Q: The target is a copper-binding protein from Pseudomonadota.

Target sequence: MTFLARTLLAAWLAVSFAASSHAQATQTSASADEAMSSGEVRKIDRSAGKLTIKHGPLRNLGMGGMTMAFRVQDPAMLDAVQVGDRIRFVAEQPNGQLTVTRIEKQN

Starting antibody Fv, with each chain numbered sequentially: VH: QVQLQQSGAELMNPGASVKISCKSTGYSITDADIEWVKQRPGHGLEWMGEINPEVNKANHNEKFKGKAIFTADASSNTAYMELSSLTSEDSAVYYCARTINTPTYFDNYWGQGTLVTVSA VL: DVLMTQTPLSLPVSLGDQASISCRSSQTLEYKNGPINLEWYLQKPGQSPKLLIYKASNRYSGVPDRVSGSGSGTDFTLKISRVEAEDLGVYYCFQRSFDLSTFGGGTKLEIK

The predicted pose of the binder on its target:
């Protein structure tokens, strides 16, 4: 005469850890925004693959606002903007060459 | 030699509008922004904003949105500022200016100023 | 907007004195790898402003050696080592580091 009795342990363990998956990525948005700079497109040189931008601070590169020429990482970026557009963008300096790696038209 | 030559002094009635000009010689007006600066008698310099003359897009100090309109005409090599709904607060000297600021070069040119007097 | 605060508002001097004018910005103008976009202008009565100093410390062409700019972060100084009559007038600092540019309130350099 042996009957297996049951344990109630599982009921309490299932309740308490939905909390661990809510450690969320608020910082991911802030980090991306910190790399973004703003400016106005001044010139598009399709043959050289360059944009001239009058920009505000390039905080990720530690530079103040000025007007500079940048290479583009993707040639399609040259088609996404027009002279006079306000933009948000990321500039990086791979191998010492100023390069736009991300660009968004503002409006 | 680069010069910015501004139009002459204006005596205006309250509520009127005035348009002042800033003509570039020796350099194309489309090569840099034209900035506008206000100076009331006995007061300091106040940056009003700027225009990109190539595409006629302005960037204003918020204080002057709705007061000042910036335009440019590349064919005449001239920038303009129009002031509307004039009051005694608009009595000032207005300057146009041009600055070149690149990694390897800096230069700066000012017009001679245009006096606008709004009668009381 | 970036506020530019100049002190003093008035600076009485004798000819030959050293003069020092302070300009403070409400936000840093200094970046690790780039120039500081701060300028100093002198305006004499009835004249347009004239550039003296660009990028915080560079003398513009024709500006005498007795005029110098310095500073970092938010604090900037214009110095005149030996004041001459041609140095009298109102000095303005100006920042162009952001989308909107701003003048300081001005400092009048005048004879005692």
């Amino acid at each position: 005469m042996t009957f297996l009795a049951r344990t109630l342990l599982a009921a309490w363990l299932a309740v308490s850890f939905a909390a661990s998956s809510h450690a969320q990525a608020t910082q991911t948005s802030a980090s991306a925004d910190e790399a973004m700079s703003s400016g106005e497109v001044r010139k598009i040189d399709r043959s050289a693959g360059k944009l001239t931008i009058k920009h505000g601070p390039l905080r990720n590169l530690g530079m103040g606002g000025m007007t500079m020429a940048f290479r583009v990482q993707d040639p399609a970026m040259l088609d996404a903007v027009q002279v006079g557009d306000r933009i948000r963008f990321v500039a990086e300096q791979p191998n010492g060459q100023l390069t736009v790696t991300r660009i968004e038209k503002q409006n | 030699q680069v010069q910015l030559q501004q139009s002459g002094a204006e005596l205006m009635n309250p509520g009127a509008s005035v348009k002042i000009s800033c003509k570039s010689t020796g350099y194309s007006i489309t090569d840099a922004d034209i900035e506008w600066v206000k100076q009331r008698p006995g007061h300091g310099l106040e940056w009003m904003g700027e225009i990109n003359p190539e595409v006629n897009k302005a960037n204003h100090n918020e204080k002057f949105k709705g007061k000042a309109i910036f335009t440019a005409d590349a064919s005449s090599n001239t920038a303009y500022m129009e002031l509307s709904s004039l009051t005694s607060e608009d009595s000032a000297v207005y300057y146009c200016a041009r600055t070149i600021n690149t990694p390897t070069y800096f230069d700066n040119y000012w017009g001679q100023g245009t006096l606008v007097t709004v009668s009381a | 907007d970036v506020l530019m605060t100049q002190t003093p508002l008035s600076l009485p001097v004798s000819l030959g004195d050293q003069a020092s004018i302070s300009c403070r910005s409400s936000q840093t103008l200094e970046y690790k790898n780039g120039p500081i976009n701060l300028e100093w202008y002198l305006q004499k009565p009835g004249q347009s402003p004239k550039l003296l100093i660009y990028k915080a410390s560079n003398r513009y062409s024709g500006v005498p050696d007795r005029v110098s700019g310095s500073g970092s972060g938010t604090d900037f100084t214009l110095k005149i080592s030996r004041v001459e009559a041609e140095d009298l007038g109102v000095y303005y600092c100006f920042q162009r580091s952001f989308d909107l540019s701003t003048f300081g309130g001005g400092t009048k350099l005048e004879i005692k």

A: All structures and binding effects described here are predicted by calculation, not measured.

Q: What comes of heavy P103→R with light D99→F?

A: The pair ranks higher and becomes the template, the design that further mutations build on. The starting antibody has no reliable placement on the target. Now heavy R103, in CDR-H3, lies against target M66 and M68, and light F99, in CDR-L3, rests on target R86. Neither mutation can be credited separately.

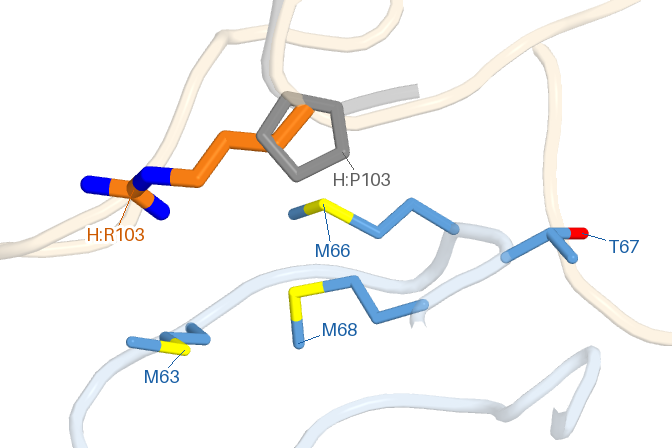
Heavy P103→R near target M66, T67 and M68, with the old side chain gray, the new one orange and target residues blue. Dashes in these pictures mark polar contacts in a single prediction; the text follows the consensus of the predictions, so the two can differ.

Q: How about heavy V55→T, light Y31→F and light F99→G?

A: The calculation disfavors them, and the pose becomes uncertain. In the template, heavy V55 meets target V83 and G84, while light Y31, in CDR-L1, covers target P57 and G62 to G64. The mutations make the valine site more polar, remove the tyrosine hydroxyl and delete the ring beside target R86. Any of these could be responsible.

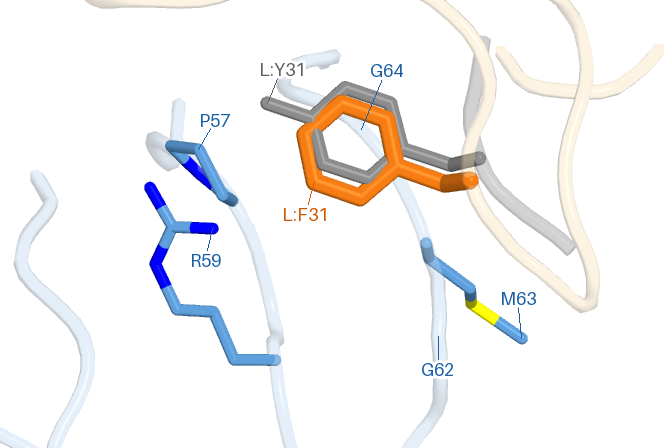
Light Y31→F near target P57, G62, M63 and G64.

Q: And light F98→Y alone?

A: It ranks lower, with no dependable pose. Light F98 sits against target S38 to E40 and K54 to G56. Tyrosine adds only a hydroxyl, which suggests this spot has little room for extra length or a buried polar group.

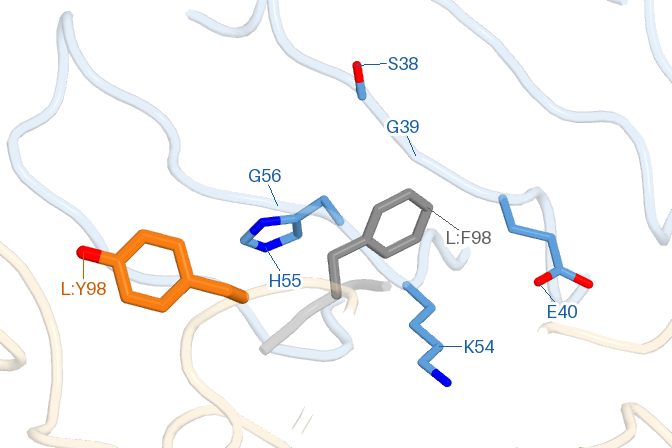
Light F98→Y, overlaid on the template's pose, near target S38, E40, K54 and H55.

Q: What happens with heavy D33→G and heavy R103→K?

A: This step is disfavored, and its placement is unresolved. Heavy D33, in CDR-H1, forms salt bridges with target R42 and K54, which glycine cannot do. Lysine keeps the charge at heavy 103 but lacks arginine's flat end to lay against the methionines. Losing the acid is a plausible cause, though it is not isolated.

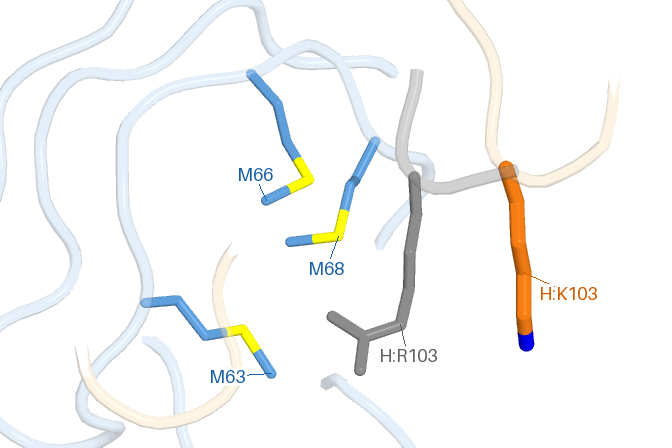
Heavy R103→K, overlaid on the template's pose, near target M63, M66 and M68.

Q: Suppose heavy D33→L comes with heavy K57→Y.

A: The design ranks much lower and has no trustworthy pose. Leucine offers a nonpolar side chain to the positive target R42 and K54. Tyrosine replaces a flexible CDR-H2 lysine that hydrogen-bonds to the backbone of target G84. Both changes may sacrifice polar partnerships.

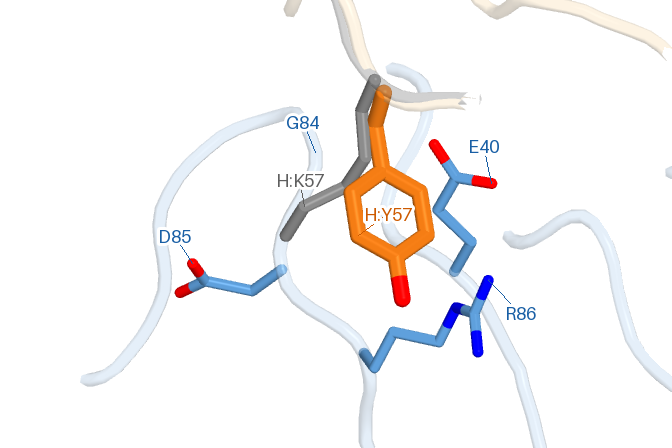
Heavy K57→Y, overlaid on the template's pose, near target G84, D85 and R86.

Q: What does light F98→L do?

A: It is strongly favored and becomes the template. Leucine keeps the contacts with target S38, K54, H55 and G56, giving up G39 and E40. Elsewhere, heavy N101 reaches target M66, light P35 meets target G64, and light G34 makes a backbone hydrogen bond to that same glycine, although light Y31 leaves target G62. Given the tyrosine result, a smaller hydrophobic side chain seems to fit better, perhaps letting the other loops settle.

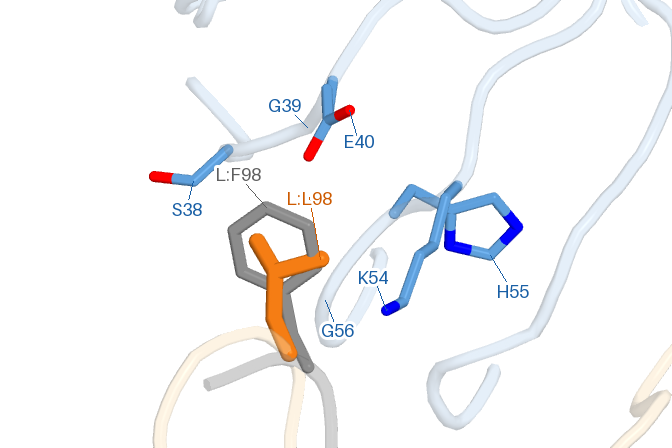
Light F98→L near target S38, K54, H55 and G56.

Q: How do heavy R103→P, light G34→A and light F99→D fare?

A: Together they rank far lower. Heavy P103 still touches both methionines, and light D99 gains a salt bridge with target R86, although heavy N59 loses its hydrogen bond there. In CDR-L1, light A34 bonds to the backbone of target G62 instead of G64, and light Y31 loses target M63 and G64. Alanine allows fewer backbone shapes than glycine, so it may be displacing this loop.

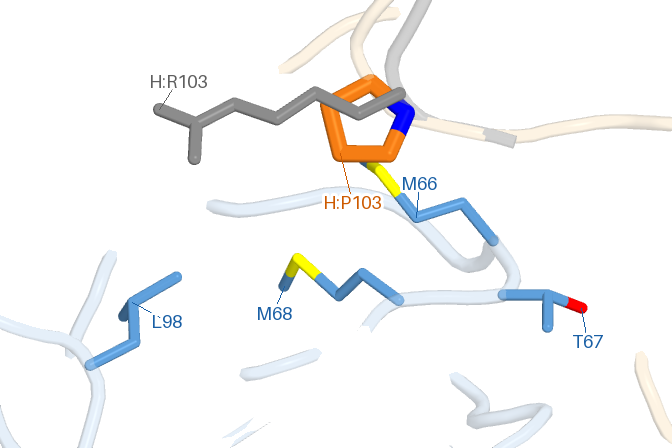
Heavy R103→P near target M66, T67 and M68.

Q: What about heavy R103→P with light Y31→E?

A: The calculation disfavors the pair. Proline retains the methionine contacts, but light E31 reaches only target P57, losing M63 and G64. Light K32 and N33 lose hydrogen bonds to the target's backbone, and heavy N52 loses one to target E40. New bonds to target G62 and G65 apparently do not compensate. A broad ring probably covers this glycine-rich loop better than a carboxylate does.

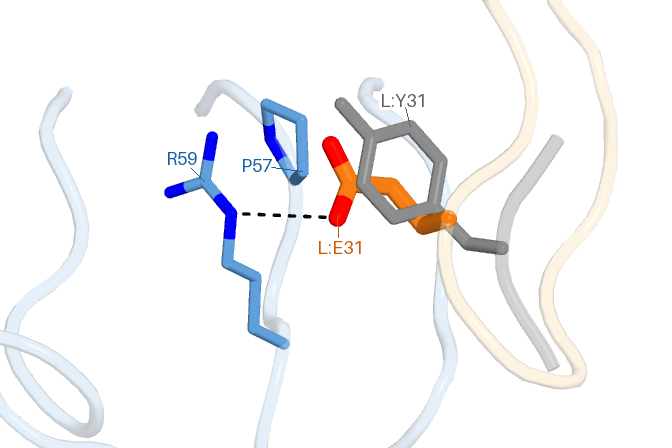
Light Y31→E near target P57 and R59, with the template overlaid on the new pose.

Q: And heavy D33→N with light F99→S?

A: That ranks much lower, leaving the pose in doubt. Asparagine resembles aspartate in shape but cannot form salt bridges with target R42 and K54, and serine removes the ring resting on target R86. This step cannot separate the two effects.

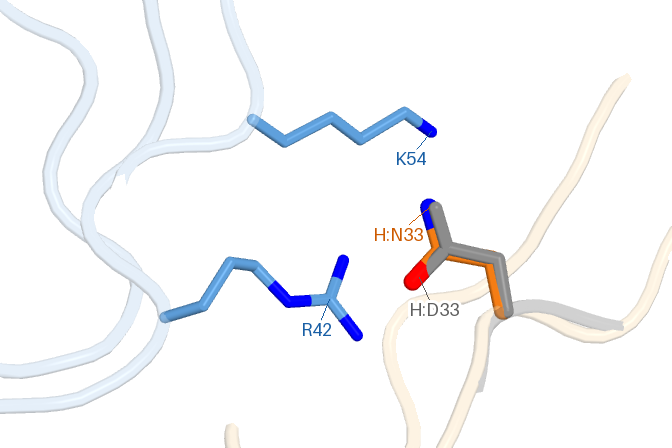
Heavy D33→N, overlaid on the template's pose, near target R42 and K54.

Q: What follows from heavy E54→D, K57→Y and R103→A?

A: The trio is strongly disfavored. Heavy E54 only grazes target R42 and V83, and the shorter aspartate brushes just V83. Heavy Y57 touches target G84 without lysine's hydrogen bond, and heavy A103 keeps target M68 but loses M66. Light G34 and P35 also let go of target G64. These losses may add up.

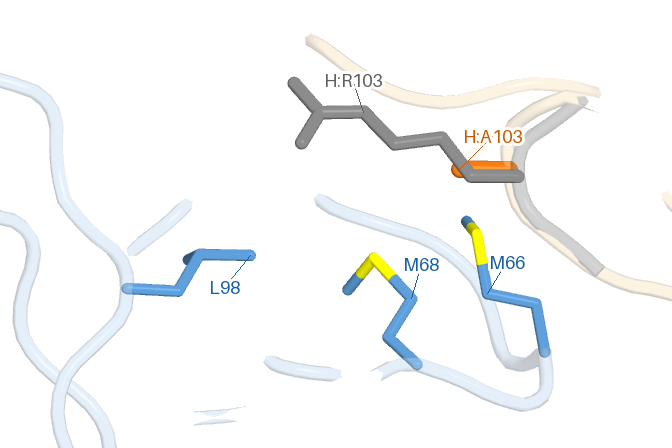
Heavy R103→A near target M66 and M68.

Q: What if light F99→S comes by itself?

A: The ranking is essentially unchanged, and the template stays. Serine has no lasting target contact, and heavy N59 loses its bond to target R86, while light Y31 regains target G62. The ring at light 99 therefore looks dispensable in this template.

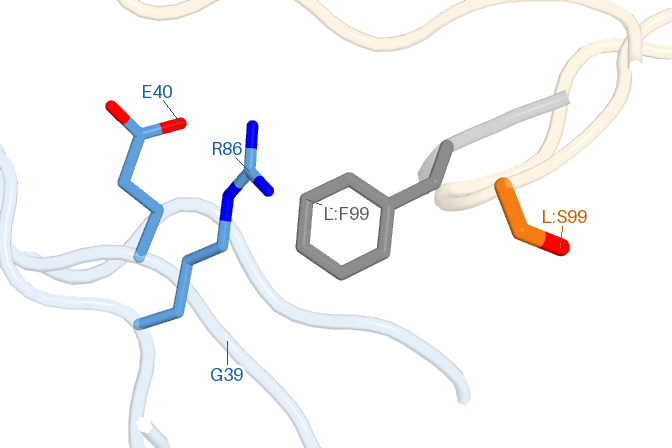
Light F99→S near target G39, E40 and R86.

Q: How does heavy D33→N do alongside heavy R103→P?

A: It ranks about level and is not carried forward. Heavy N33 trades the salt bridges for hydrogen bonds to target E40 and R42, and proline keeps both methionine contacts. The backbone of heavy T30 bonds to target R42, while heavy K57 swaps target G84 for a salt bridge with D85. These replacements may offset the lost charge. The contacts do not explain why asparagine fares so poorly with light S99.

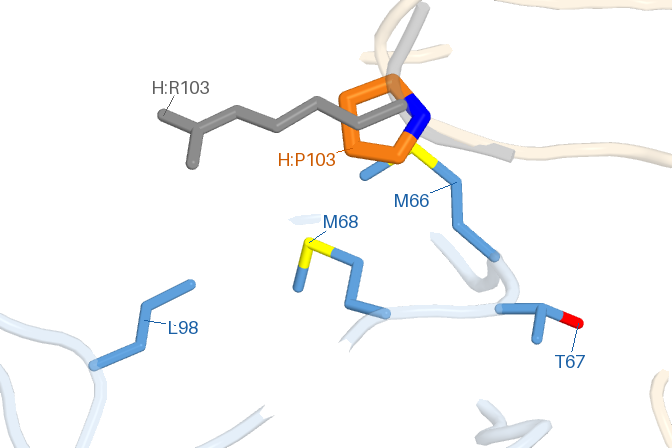
Heavy R103→P near target M66, T67 and M68.

Q: What about heavy K57→Y, light P35→I and light N37→T?

A: They rank far lower, and no pose is convincing. In the template, light P35 lies against target G64 and M66, and light N37 hydrogen-bonds to the backbone of target G65. Isoleucine removes proline's rigidity, and threonine may not reach as far as asparagine. Every design with heavy Y57 has dropped sharply, though always with other mutations present.

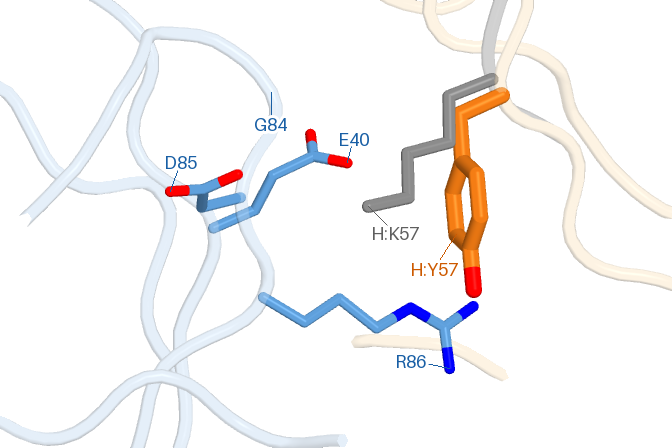
Heavy K57→Y near target G84, D85 and R86.

Q: And heavy D33→N with heavy Y105→E?

A: The calculation shows no clear preference, so the template stands. Heavy N33 again bonds to target E40 and R42, with heavy T30 also reaching R42. Heavy 105, in CDR-H3, makes no persistent target contact as either residue. Heavy R103 comes away from both methionines, suggesting that arginine's contacts there are not essential.

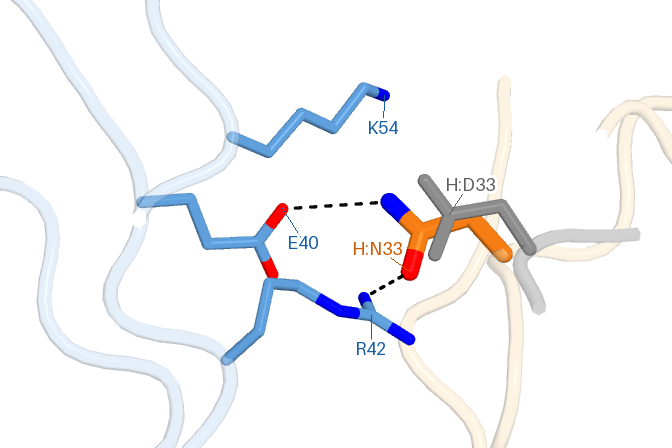
Heavy D33→N near target E40, R42 and K54.

Q: What is the result of heavy R103→P, heavy Y105→E and light F99→D?

A: This combination ranks higher and becomes the template. Heavy P103 sits against target M66 and M68, and light D99 forms a salt bridge with target R86. Light Y31 adds target G62, while heavy N59 loses its bond to R86. Heavy E105 still has no stable contact, so any contribution from it is unexplained. The same proline and aspartate ranked far lower with light A34 and heavy Y105, which casts suspicion on the alanine without isolating it.

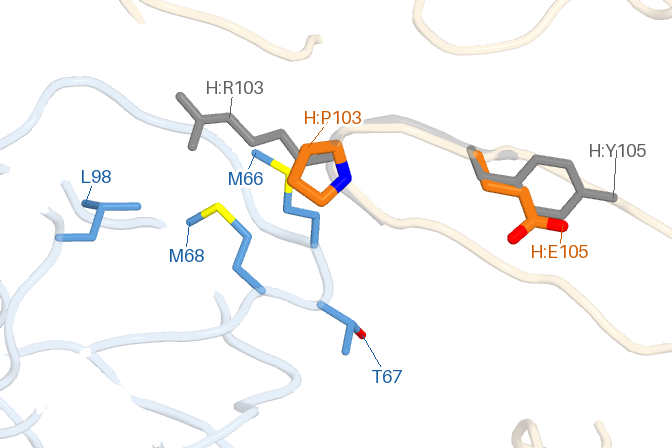
Heavy R103→P and Y105→E, with target M66, T67 and M68 drawn.

Q: How do heavy D33→N, heavy E50→K and light Y31→F fare?

A: They are heavily disfavored, and the placement becomes unreliable. Heavy D33 and E50 both pair with target K54, so neutralizing one and reversing the other probably turns attraction into repulsion. That could outweigh any relief from removing heavy D33's charge beside target E40. Light 31 also loses its hydroxyl, with an effect that cannot be separated.

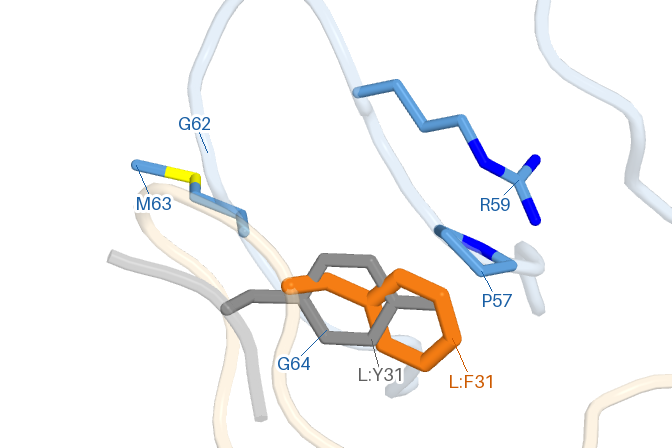
Light Y31→F, overlaid on the template's pose, near target P57, G62, M63 and G64.

Q: Which design is best overall?

A: It is the template from the heavy R103→P, heavy Y105→E and light F99→D step, which ranks far above the start and has a confidently predicted interface. Heavy 103 and light 99 have returned to their original residues, leaving only light F98→L and heavy Y105→E as differences.

Its sequence is: VH: QVQLQQSGAELMNPGASVKISCKSTGYSITDADIEWVKQRPGHGLEWMGEINPEVNKANHNEKFKGKAIFTADASSNTAYMELSSLTSEDSAVYYCARTINTPTEFDNYWGQGTLVTVSA VL: DVLMTQTPLSLPVSLGDQASISCRSSQTLEYKNGPINLEWYLQKPGQSPKLLIYKASNRYSGVPDRVSGSGSGTDFTLKISRVEAEDLGVYYCFQRSLDLSTFGGGTKLEIK

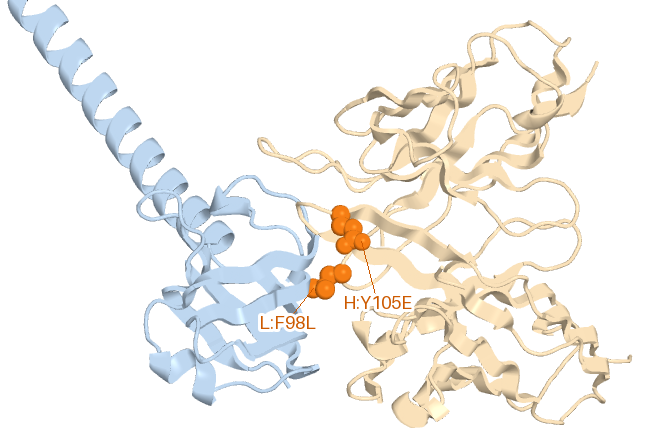
The whole complex, with the target pale blue, the binder pale orange and side chains that differ from the start as orange spheres.

Q: What does this target want from a binder?

A: The clearest predicted preference is a compact hydrophobic side chain at light 98, against target S38 and K54 to G56. Leucine is favored over phenylalanine, and phenylalanine over tyrosine.

The predictions also favor acids facing the target's positive residues: heavy D33 and E50 at target K54, with D33 also reaching R42, and light D99 at target R86. Asparagine at heavy 33 and serine at light 99 are tolerated in some designs, but not together.

Along target L61 to G65, the favored designs keep light Y31 for coverage, light G34 and P35 for loop shape, and hydrogen bonds to the target's backbone from light K32, N33, G34 and N37. Heavy N101 bonds to the backbone of target T67, and heavy P103 offers nonpolar surface to target M66 and M68. Heavy N52 bonds to target E40, heavy V55 meets target V83, and heavy K57 bonds to target G84.

The calculation disfavors designs that alter these CDR-L1 residues, put tyrosine at heavy 57, place glycine or leucine at heavy 33, or bring a positive charge to heavy 50, though each of those warnings rests on mutations made in combination.